The target is a bacterial RNA polymerase sigma-70 region 2 domain-containing protein.

Target sequence: MEQSDEALVQACRAGSQAAWELLVERYQRLVFSIARHTGLDQEQSADVFQRVFTTLVERVDRIEQPASIRSWLITTTRHEAWRLSRQERARRHGAEQEGPLEISQADEAQMPDILIMRLEEQHMVYSAVQALNERCRGLLIMLFYQAEPPPYADIAAALQMSEGSIGPTRARCLKKLRQLLEDGGI

Starting minibinder sequence: MAKALILLLIFLRFAKGKFKFRLSSRVVKTFLKKVAKHYGDDEAVDELDEYLEKNPKPKPSSVRRILRRIAKGDRDAELEVVRREPE

Computed backbone of the complex, before any changes:
């Protein structure tokens, strides 16, 4: 059973290593997704990921609403991804301009709110998959969260089930996922 | 300081895991300097500066070695995780 975001942040404030590991695990896909969708490559996105959580460590005690940590992470990630994207453009073009009026880079690098909402929804779906029982979680991860889903024979072997039962199991697992999302207001 | 060490250890684990990303020199420098200053290890600070100047994308194993050196003379529970981590 996953802790609420509020409980998790409070445990992080108290120095719990397990809480920090859970928080990073819970949100790392969302943070990477936001960074990648600004056009950053894997190494740049990893830099954004590391900067976002570094900032969180420095500020965790001062976050006024721990229950809103997801929004805080989204906002911070957008900021760090935009900043890095601006630095990359400057490096490529021999950065001549500095100063407070480089605001137009924000317009070019900043993701639209609709894209952020889509990424957040994808995060919430992924979180719901993680909350399913082990069989359903394993099946849906193999089918939908890998670059190339394995053949059903390989999935059957990995999950110790018959190949013929994969289709019915998939349907049942998707129904459970749908119910979980509806109960959480998605 | 304890939160910074925890986060660095998490980054080291993720850098070796499925994501296999390279550690940011700036992030590693920030955290290792905080740890070294907290424990008063001036040699570790000097070694860290020299290493990071030559290695803009430090290897997780090298970072762990520096952490183990800082932890060598200290029974702090926060550093016990560093001493127990496999290479």
């Amino acid at each position: 059973m996953e802790q609420s975001d509020e409980a998790l942040v409070q445990a992080c404030r108290a120095g719990s290593q397990a809480a920090w590991e859970l928080l990073v695990e819970r949100y790392q896909r969302l943070v990477f997704s936001i960074a990648r969708h600004t056009g950053l490559d894997q190494e740049q996105s990893a830099d954004v990921f590391q900067r976002v959580f570094t900032t969180l460590v420095e500020r965790v005690d001062r976050i006024e609403q721990p229950a809103s940590i997801r929004s805080w992470l989204i906002t911070t990630t957008r900021h760090e991804a935009w900043r890095l994207s601006r630095q990359e453009r400057a490096r490529r073009h021999g950065a001549e301009q500095e100063g407070p009026l480089e605001i137009s880079q924000a317009d070019e690098a900043q993701m639209p709110d609709i894209l952020i909402m889509r990424l957040e929804e994808q995060h919430m779906v992924y979180s719901a998959v993680q909350a399913l029982n082990e069989r359903c979680r394993g099946l849906l991860i193999m089918l939908f969260y890998q670059a190339e889903p394995p053949p059903y024979a390989d999935i059957a072997a990995a999950l110790q089930m018959s190949e013929g039962s994969i289709g019915p199991t998939r349907a049942r697992c998707l129904k459970k996922l749908r119910q979980l999302l509806e109960d959480g207001g998605i | 300081m304890a939160k910074a060490l925890i986060l660095l250890l998490i980054f080291l684990r993720f850098a070796k895991g499925k994501f296999k990303f390279r550690l940011s020199s700036r992030v590693v420098k920030t955290f290792l300097k905080k740890v070294a200053k907290h424990y008063g290890d001036d040699e570790a600070v000097d070694e860290l500066d020299e290493y990071l100047e030559k290695n803009p994308k430090p290897k997780p194993s090298s970072v762990r070695r520096i952490l183990r050196r800082i932890a060598k003379g200290d029974r702090d529970a926060e550093l016990e995780v560093v001493r127990r981590e496999p290479e």

All complexes described here are models, and every binding outcome is predicted from them rather than measured.

## Candidate 1: F11A/S24L

The F11A/S24L variant is predicted to bind less tightly than the current lead, which is the starting design. It removes an aromatic ring from the binder's first helix and makes a polar loop position hydrophobic. Neither design docks reliably, so contacts cannot explain the decline.

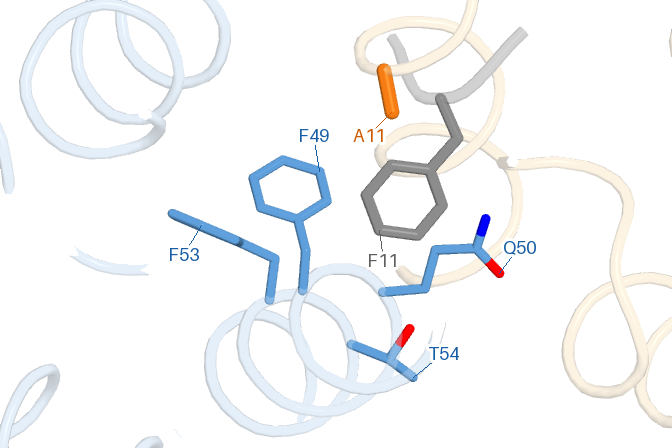
F11A near target F49, Q50, F53 and T54, with the old side chain gray, the new one orange and target residues blue. In every panel, a dashed line is a polar contact in that particular model; the text goes by what most predictions agree on, which may be fewer bonds.

## Candidate 2: F11V/R22F

Relative to the current lead, F11V/R22F is expected to disfavor complex formation. Binder position 11 again shrinks, while a loop arginine gives way to an uncharged ring. The placement remains too uncertain to suggest a cause.

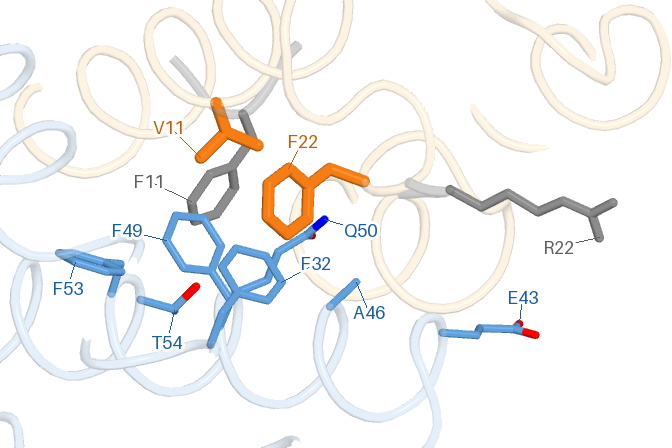
F11V/R22F with target E43, F49, Q50 and F53.

## Candidate 3: F21Y/L23I

The target is predicted to associate about as readily with F21Y/L23I as with the current lead. Both loop mutations are conservative, and no dependable binding mode emerges. The lead is unchanged.

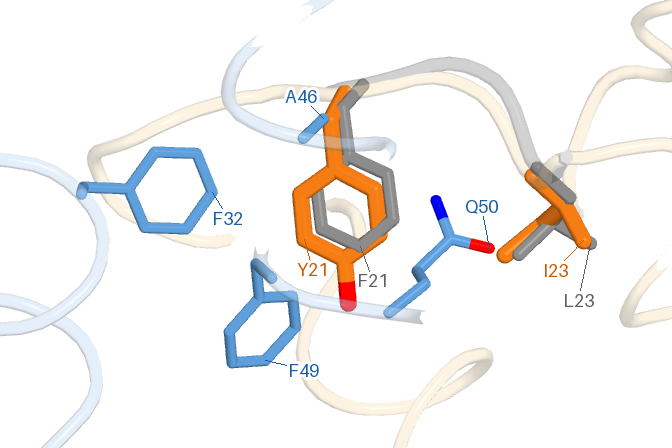
F21Y/L23I with target F32, A46, F49 and Q50.

## Candidate 4: F19Q/F21Q

The F19Q/F21Q variant binds about as tightly as the current lead in the models and is not adopted. Polar amides replace two loop rings, but with neither design securely docked, the tie says little about those rings.

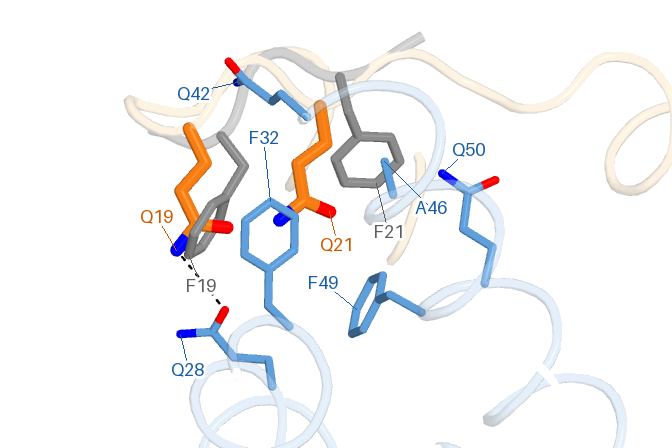
F19Q/F21Q with target Q28, F32, Q42 and F49.

## Candidate 5: I10V/R13Y

I10V/R13Y is predicted to disfavor complex formation relative to the current lead. The first helix loses a methyl group and a positive charge. The interface is still unresolved, leaving the decline unexplained.

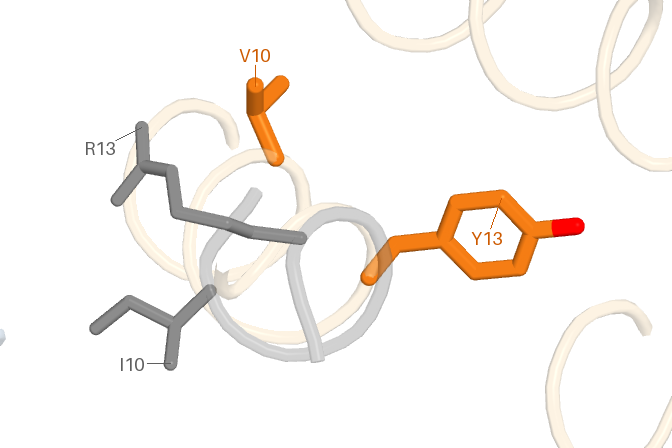
I10V/R13Y, with the old binder overlaid on the new pose and no target residue close enough to draw.

## Candidate 6: S24N/K57R

The target is expected to associate far more readily with S24N/K57R, which becomes the current lead. A well-defined interface now appears. Binder N24 hydrogen-bonds to target D47 and makes a backbone hydrogen bond with Q50, while binder R57 forms a salt bridge with D47. Both loop residues offer hydrogen-bond donors to the same carboxylate and plausibly anchor the binder there, although their contributions cannot be separated.

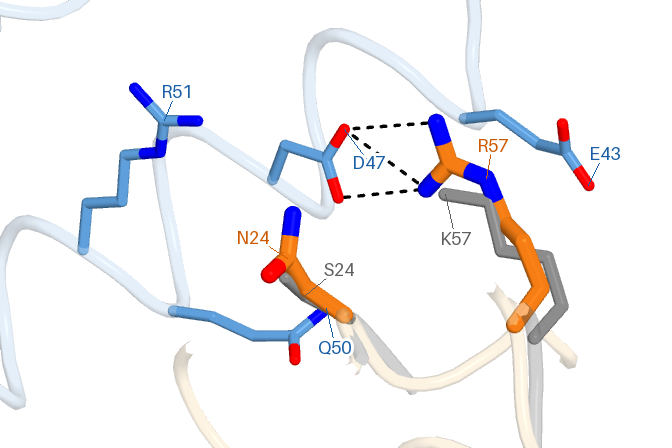
S24N/K57R with target E43, D47, Q50 and R51.

## Candidate 7: L9K

The L9K variant is predicted to bind as tightly as the current lead and is not kept. Neither side chain at this first-helix position holds a steady target contact. Elsewhere, binder K18 and R22 gain salt bridges with target E25 and E43, while binder F14 and F19 lose packing against target Q28 and F32. These shifts may offset each other.

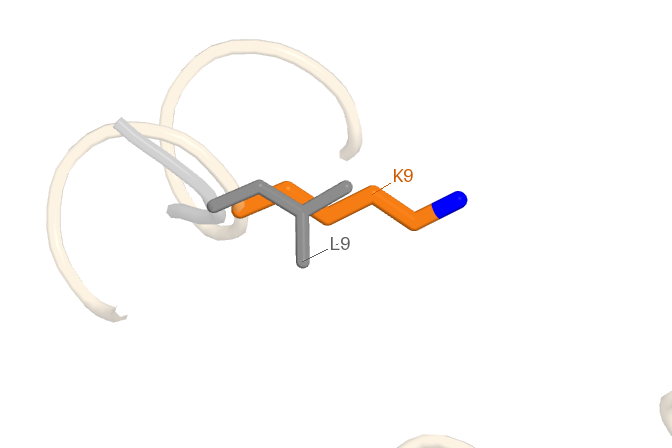
L9K, with no target residue close enough to draw.

## Candidate 8: R13K

Relative to the current lead, R13K is computed to favor complex formation, and it is carried forward. In the first helix, arginine only grazes target E21, whereas lysine forms a salt bridge with it. Binder F19 also gains contact with target R29, and binder R84 hydrogen-bonds to target Q17. Since the charge is unchanged, the benefit probably reflects a better fit.

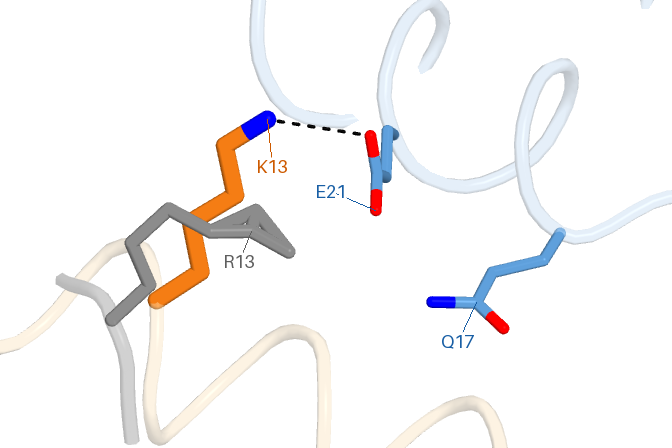
R13K with target Q17 and E21.

## Candidate 9: K3Y/K13R

The target is predicted to associate less readily with K3Y/K13R than with the current lead. In the first helix, K3 lies against target V57 and forms a salt bridge with D61. Tyrosine reaches a broader surface, including target R13, G15, W20 and V60, but offers D61 only a neutral hydrogen bond. The restored binder arginine keeps the E21 salt bridge here, so that bridge alone does not account for the earlier preference for lysine. Either mutation could be responsible.

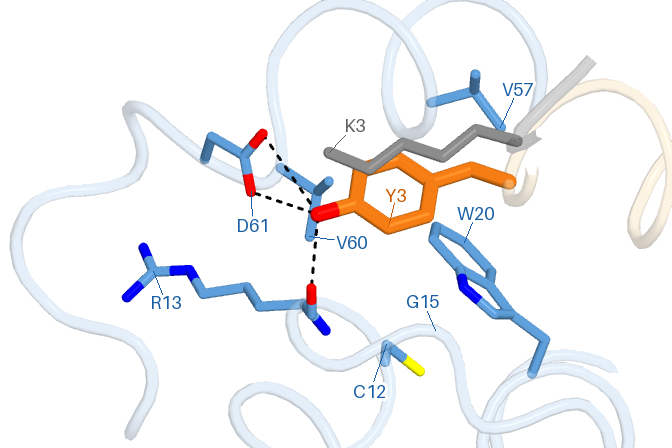
K3Y with target R13, W20, V57 and D61.

## Candidate 10: M1P

The M1P variant has a weaker predicted affinity than the current lead. Neither N-terminal residue engages the target consistently. The contacts gained with R13K, to target E21, R29 and Q17, all disappear, which suggests an indirect effect of unclear origin.

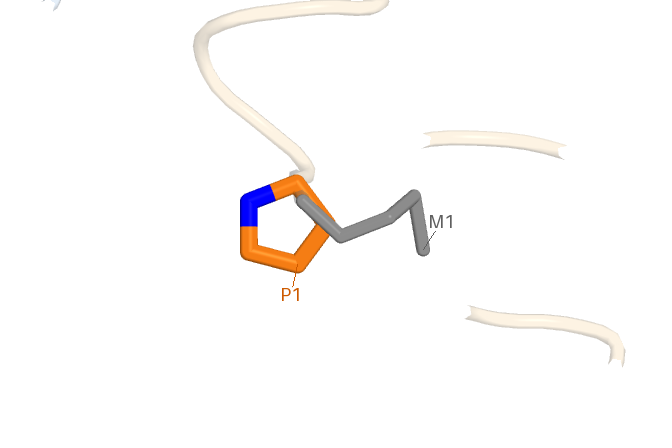
M1P, with no target residue close enough to draw.

## Candidate 11: F14Y/K18R

Relative to the current lead, F14Y/K18R is expected to disfavor complex formation. Binder F14, in the first helix, rests against target V24, E25 and Q28. Tyrosine instead hydrogen-bonds to E25 and also reaches F49. In the following loop, K18 only brushes target R29, while arginine forms a salt bridge with E25 but sits close to the positive R29. That repulsion, along with loss of the bridge from binder K13 to target E21, may outweigh the new bonds.

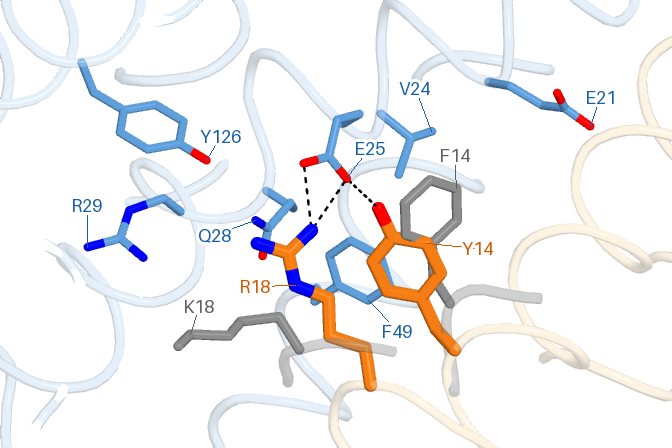
F14Y/K18R with target V24, E25, Q28 and R29.

## Candidate 12: F21S/V27F

The target is predicted to associate far less readily with F21S/V27F than with the current lead. The binder's F21 loop residue normally nestles among target F32, A46, F49 and Q50, and V27 in the second helix touches Q50. The variant no longer docks reliably. Serine may leave the hydrophobic patch uncovered, phenylalanine may crowd Q50, or both.

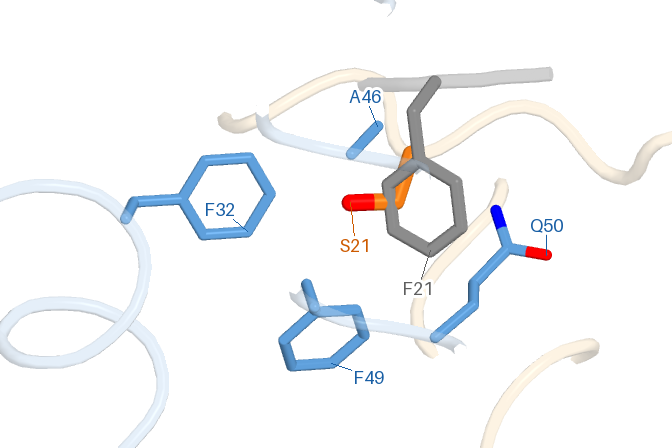
F21S with target F32, A46, F49 and Q50.

## Candidate 13: N24Y

The N24Y variant is modelled as binding less tightly than the current lead. Tyrosine preserves the loop's backbone hydrogen bond with target Q50, but leaves D47 to lie against and hydrogen-bond with R51. Binder F19 and R84 also lose contacts. The compact asparagine appears better matched to D47.

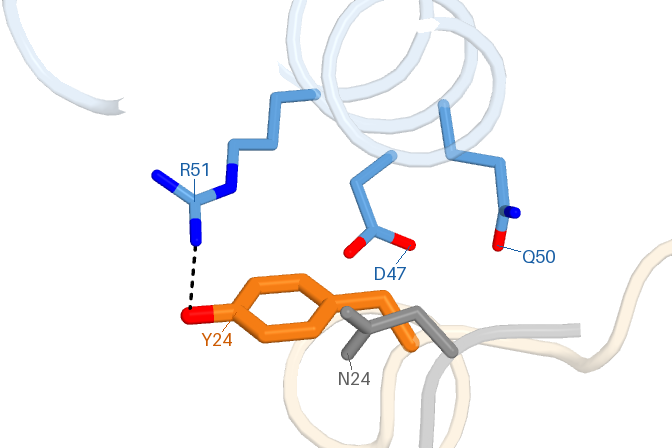
N24Y with target D47, Q50 and R51.

## Candidate 14: R57Q

R57Q is predicted to strongly disfavor complex formation relative to the current lead. In the lead, this loop arginine forms salt bridges with target E43 and D47. The shorter, neutral glutamine manages only a hydrogen bond to E43. As this is the sole mutation, the result points to charge pairing with the acidic patch as a major support of the interface.

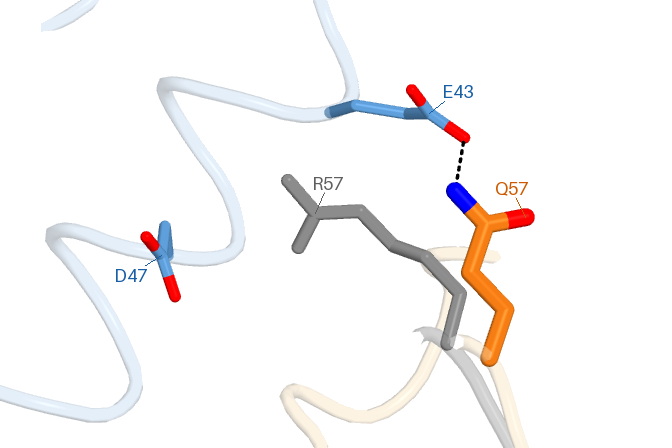
R57Q with target E43 and D47.

## Candidate 15: I6M

The target is expected to associate as readily with I6M as with the current lead, so isoleucine stays. Methionine retains the first helix's contacts with target Q17 and W20 but loses G15. The site appears to accept either hydrophobic shape.

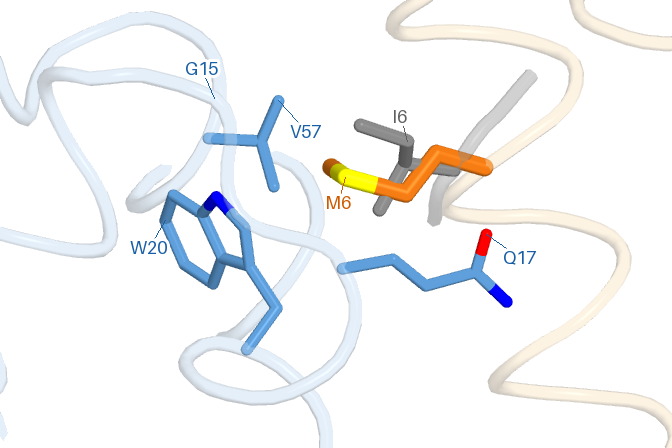
I6M with target G15, Q17 and W20.

## Candidate 16: L9Q/R22H

The L9Q/R22H variant is predicted to bind less tightly than the current lead. Binder L9 skims target Q17, and glutamine makes no lasting contact. In the loop, histidine keeps the backbone hydrogen bond with target Q50 and adds a hydrogen bond to E43. The contacts do not explain the decline, though losing positive charge near E43 could contribute.

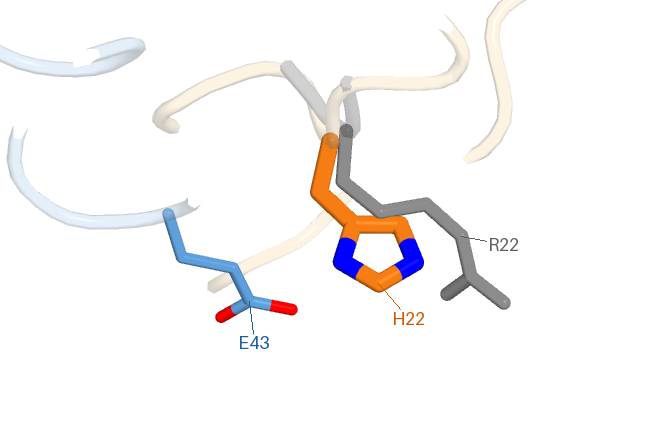
R22H with target E43.

## Candidate 17: M1P/V27I

Relative to the current lead, M1P/V27I is computed to favor complex formation, and both mutations are kept. P1 still has no stable target contact. In the second helix, isoleucine extends valine's packing against target Q50 to R51. Binder L9 and F14 gain contacts with target Q17 and E21, while binder F11 loses F53 and R84 loses Q17. Because M1P alone was unfavorable, the gain likely comes from V27I, whose extra methyl group may fill space beside R51.

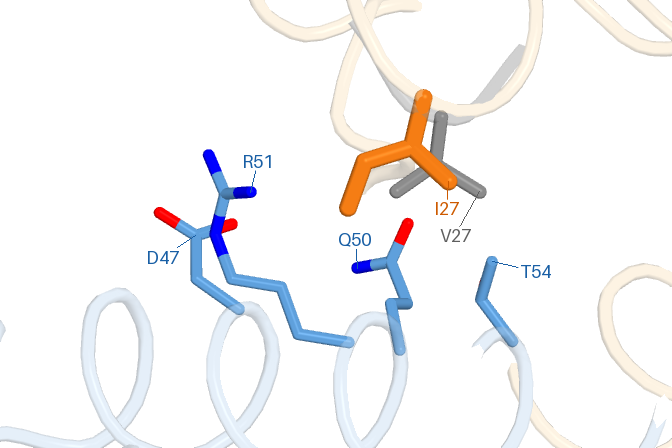
V27I with target D47, Q50, R51 and T54.

## Candidate 18: F14V/F21M

The target is predicted to associate less readily with F14V/F21M than with the current lead, which is retained. Valine gives up the first-helix ring's contacts with target E21, V24, E25 and Q28, touching only F49. Methionine keeps all the target partners of binder F21. Binder I6, L9 and K13 also lose packing, suggesting a less snug first helix, although neither mutation is tested alone.

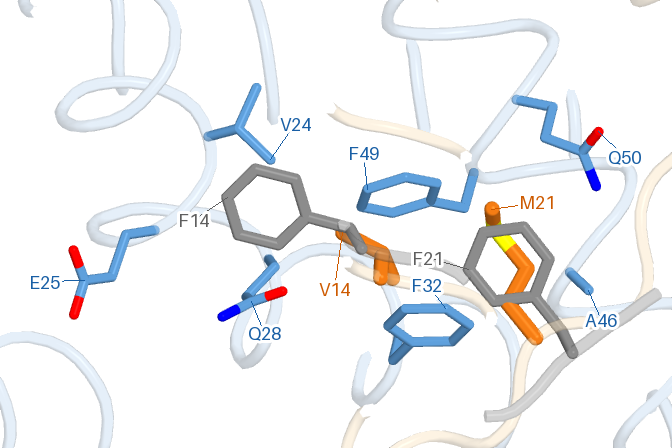
F14V/F21M with target V24, Q28, F32 and F49.

## Final design and target preferences

The best design is candidate 17, carrying M1P/R13K/S24N/V27I/K57R. It has a confidently modelled interface and is predicted to bind far better than the starting design.

Final sequence: PAKALILLLIFLKFAKGKFKFRLNSRIVKTFLKKVAKHYGDDEAVDELDEYLEKNPRPKPSSVRRILRRIAKGDRDAELEVVRREPE

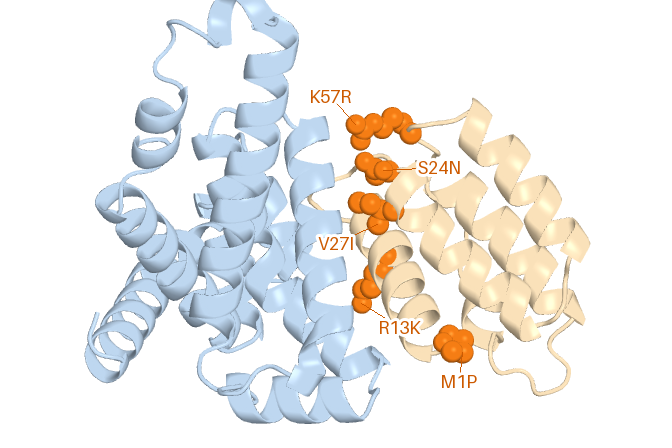
The final complex, with the target pale blue, the binder pale orange and side chains that differ from the start as orange spheres.

The predictions favor a binder that pairs charges and hydrogen-bond donors with the target's acidic residues. The clearest case is arginine at binder position 57, facing target E43 and D47, supported by asparagine at 24. Lysine at 13 suits target E21, and lysine at 3 pairs with D61.

The modelled interface also relies on hydrophobic side chains. Binder I6 and I10 cover target W20, L7 meets F53 and V57, F11 and F21 meet F49, F14 lies over V24, and F19 contacts F32. Isoleucine at 27 is favored beside target Q50 and R51, while position 6 tolerates methionine.

The predictions argue against neutralizing binder R57 or placing tyrosine at 24. More tentatively, because the evidence comes from paired mutations, they discourage shrinking F14 or F21, placing a ring at 27, or bringing more positive charge close to target R29. Proline at position 1 shows no predicted benefit of its own.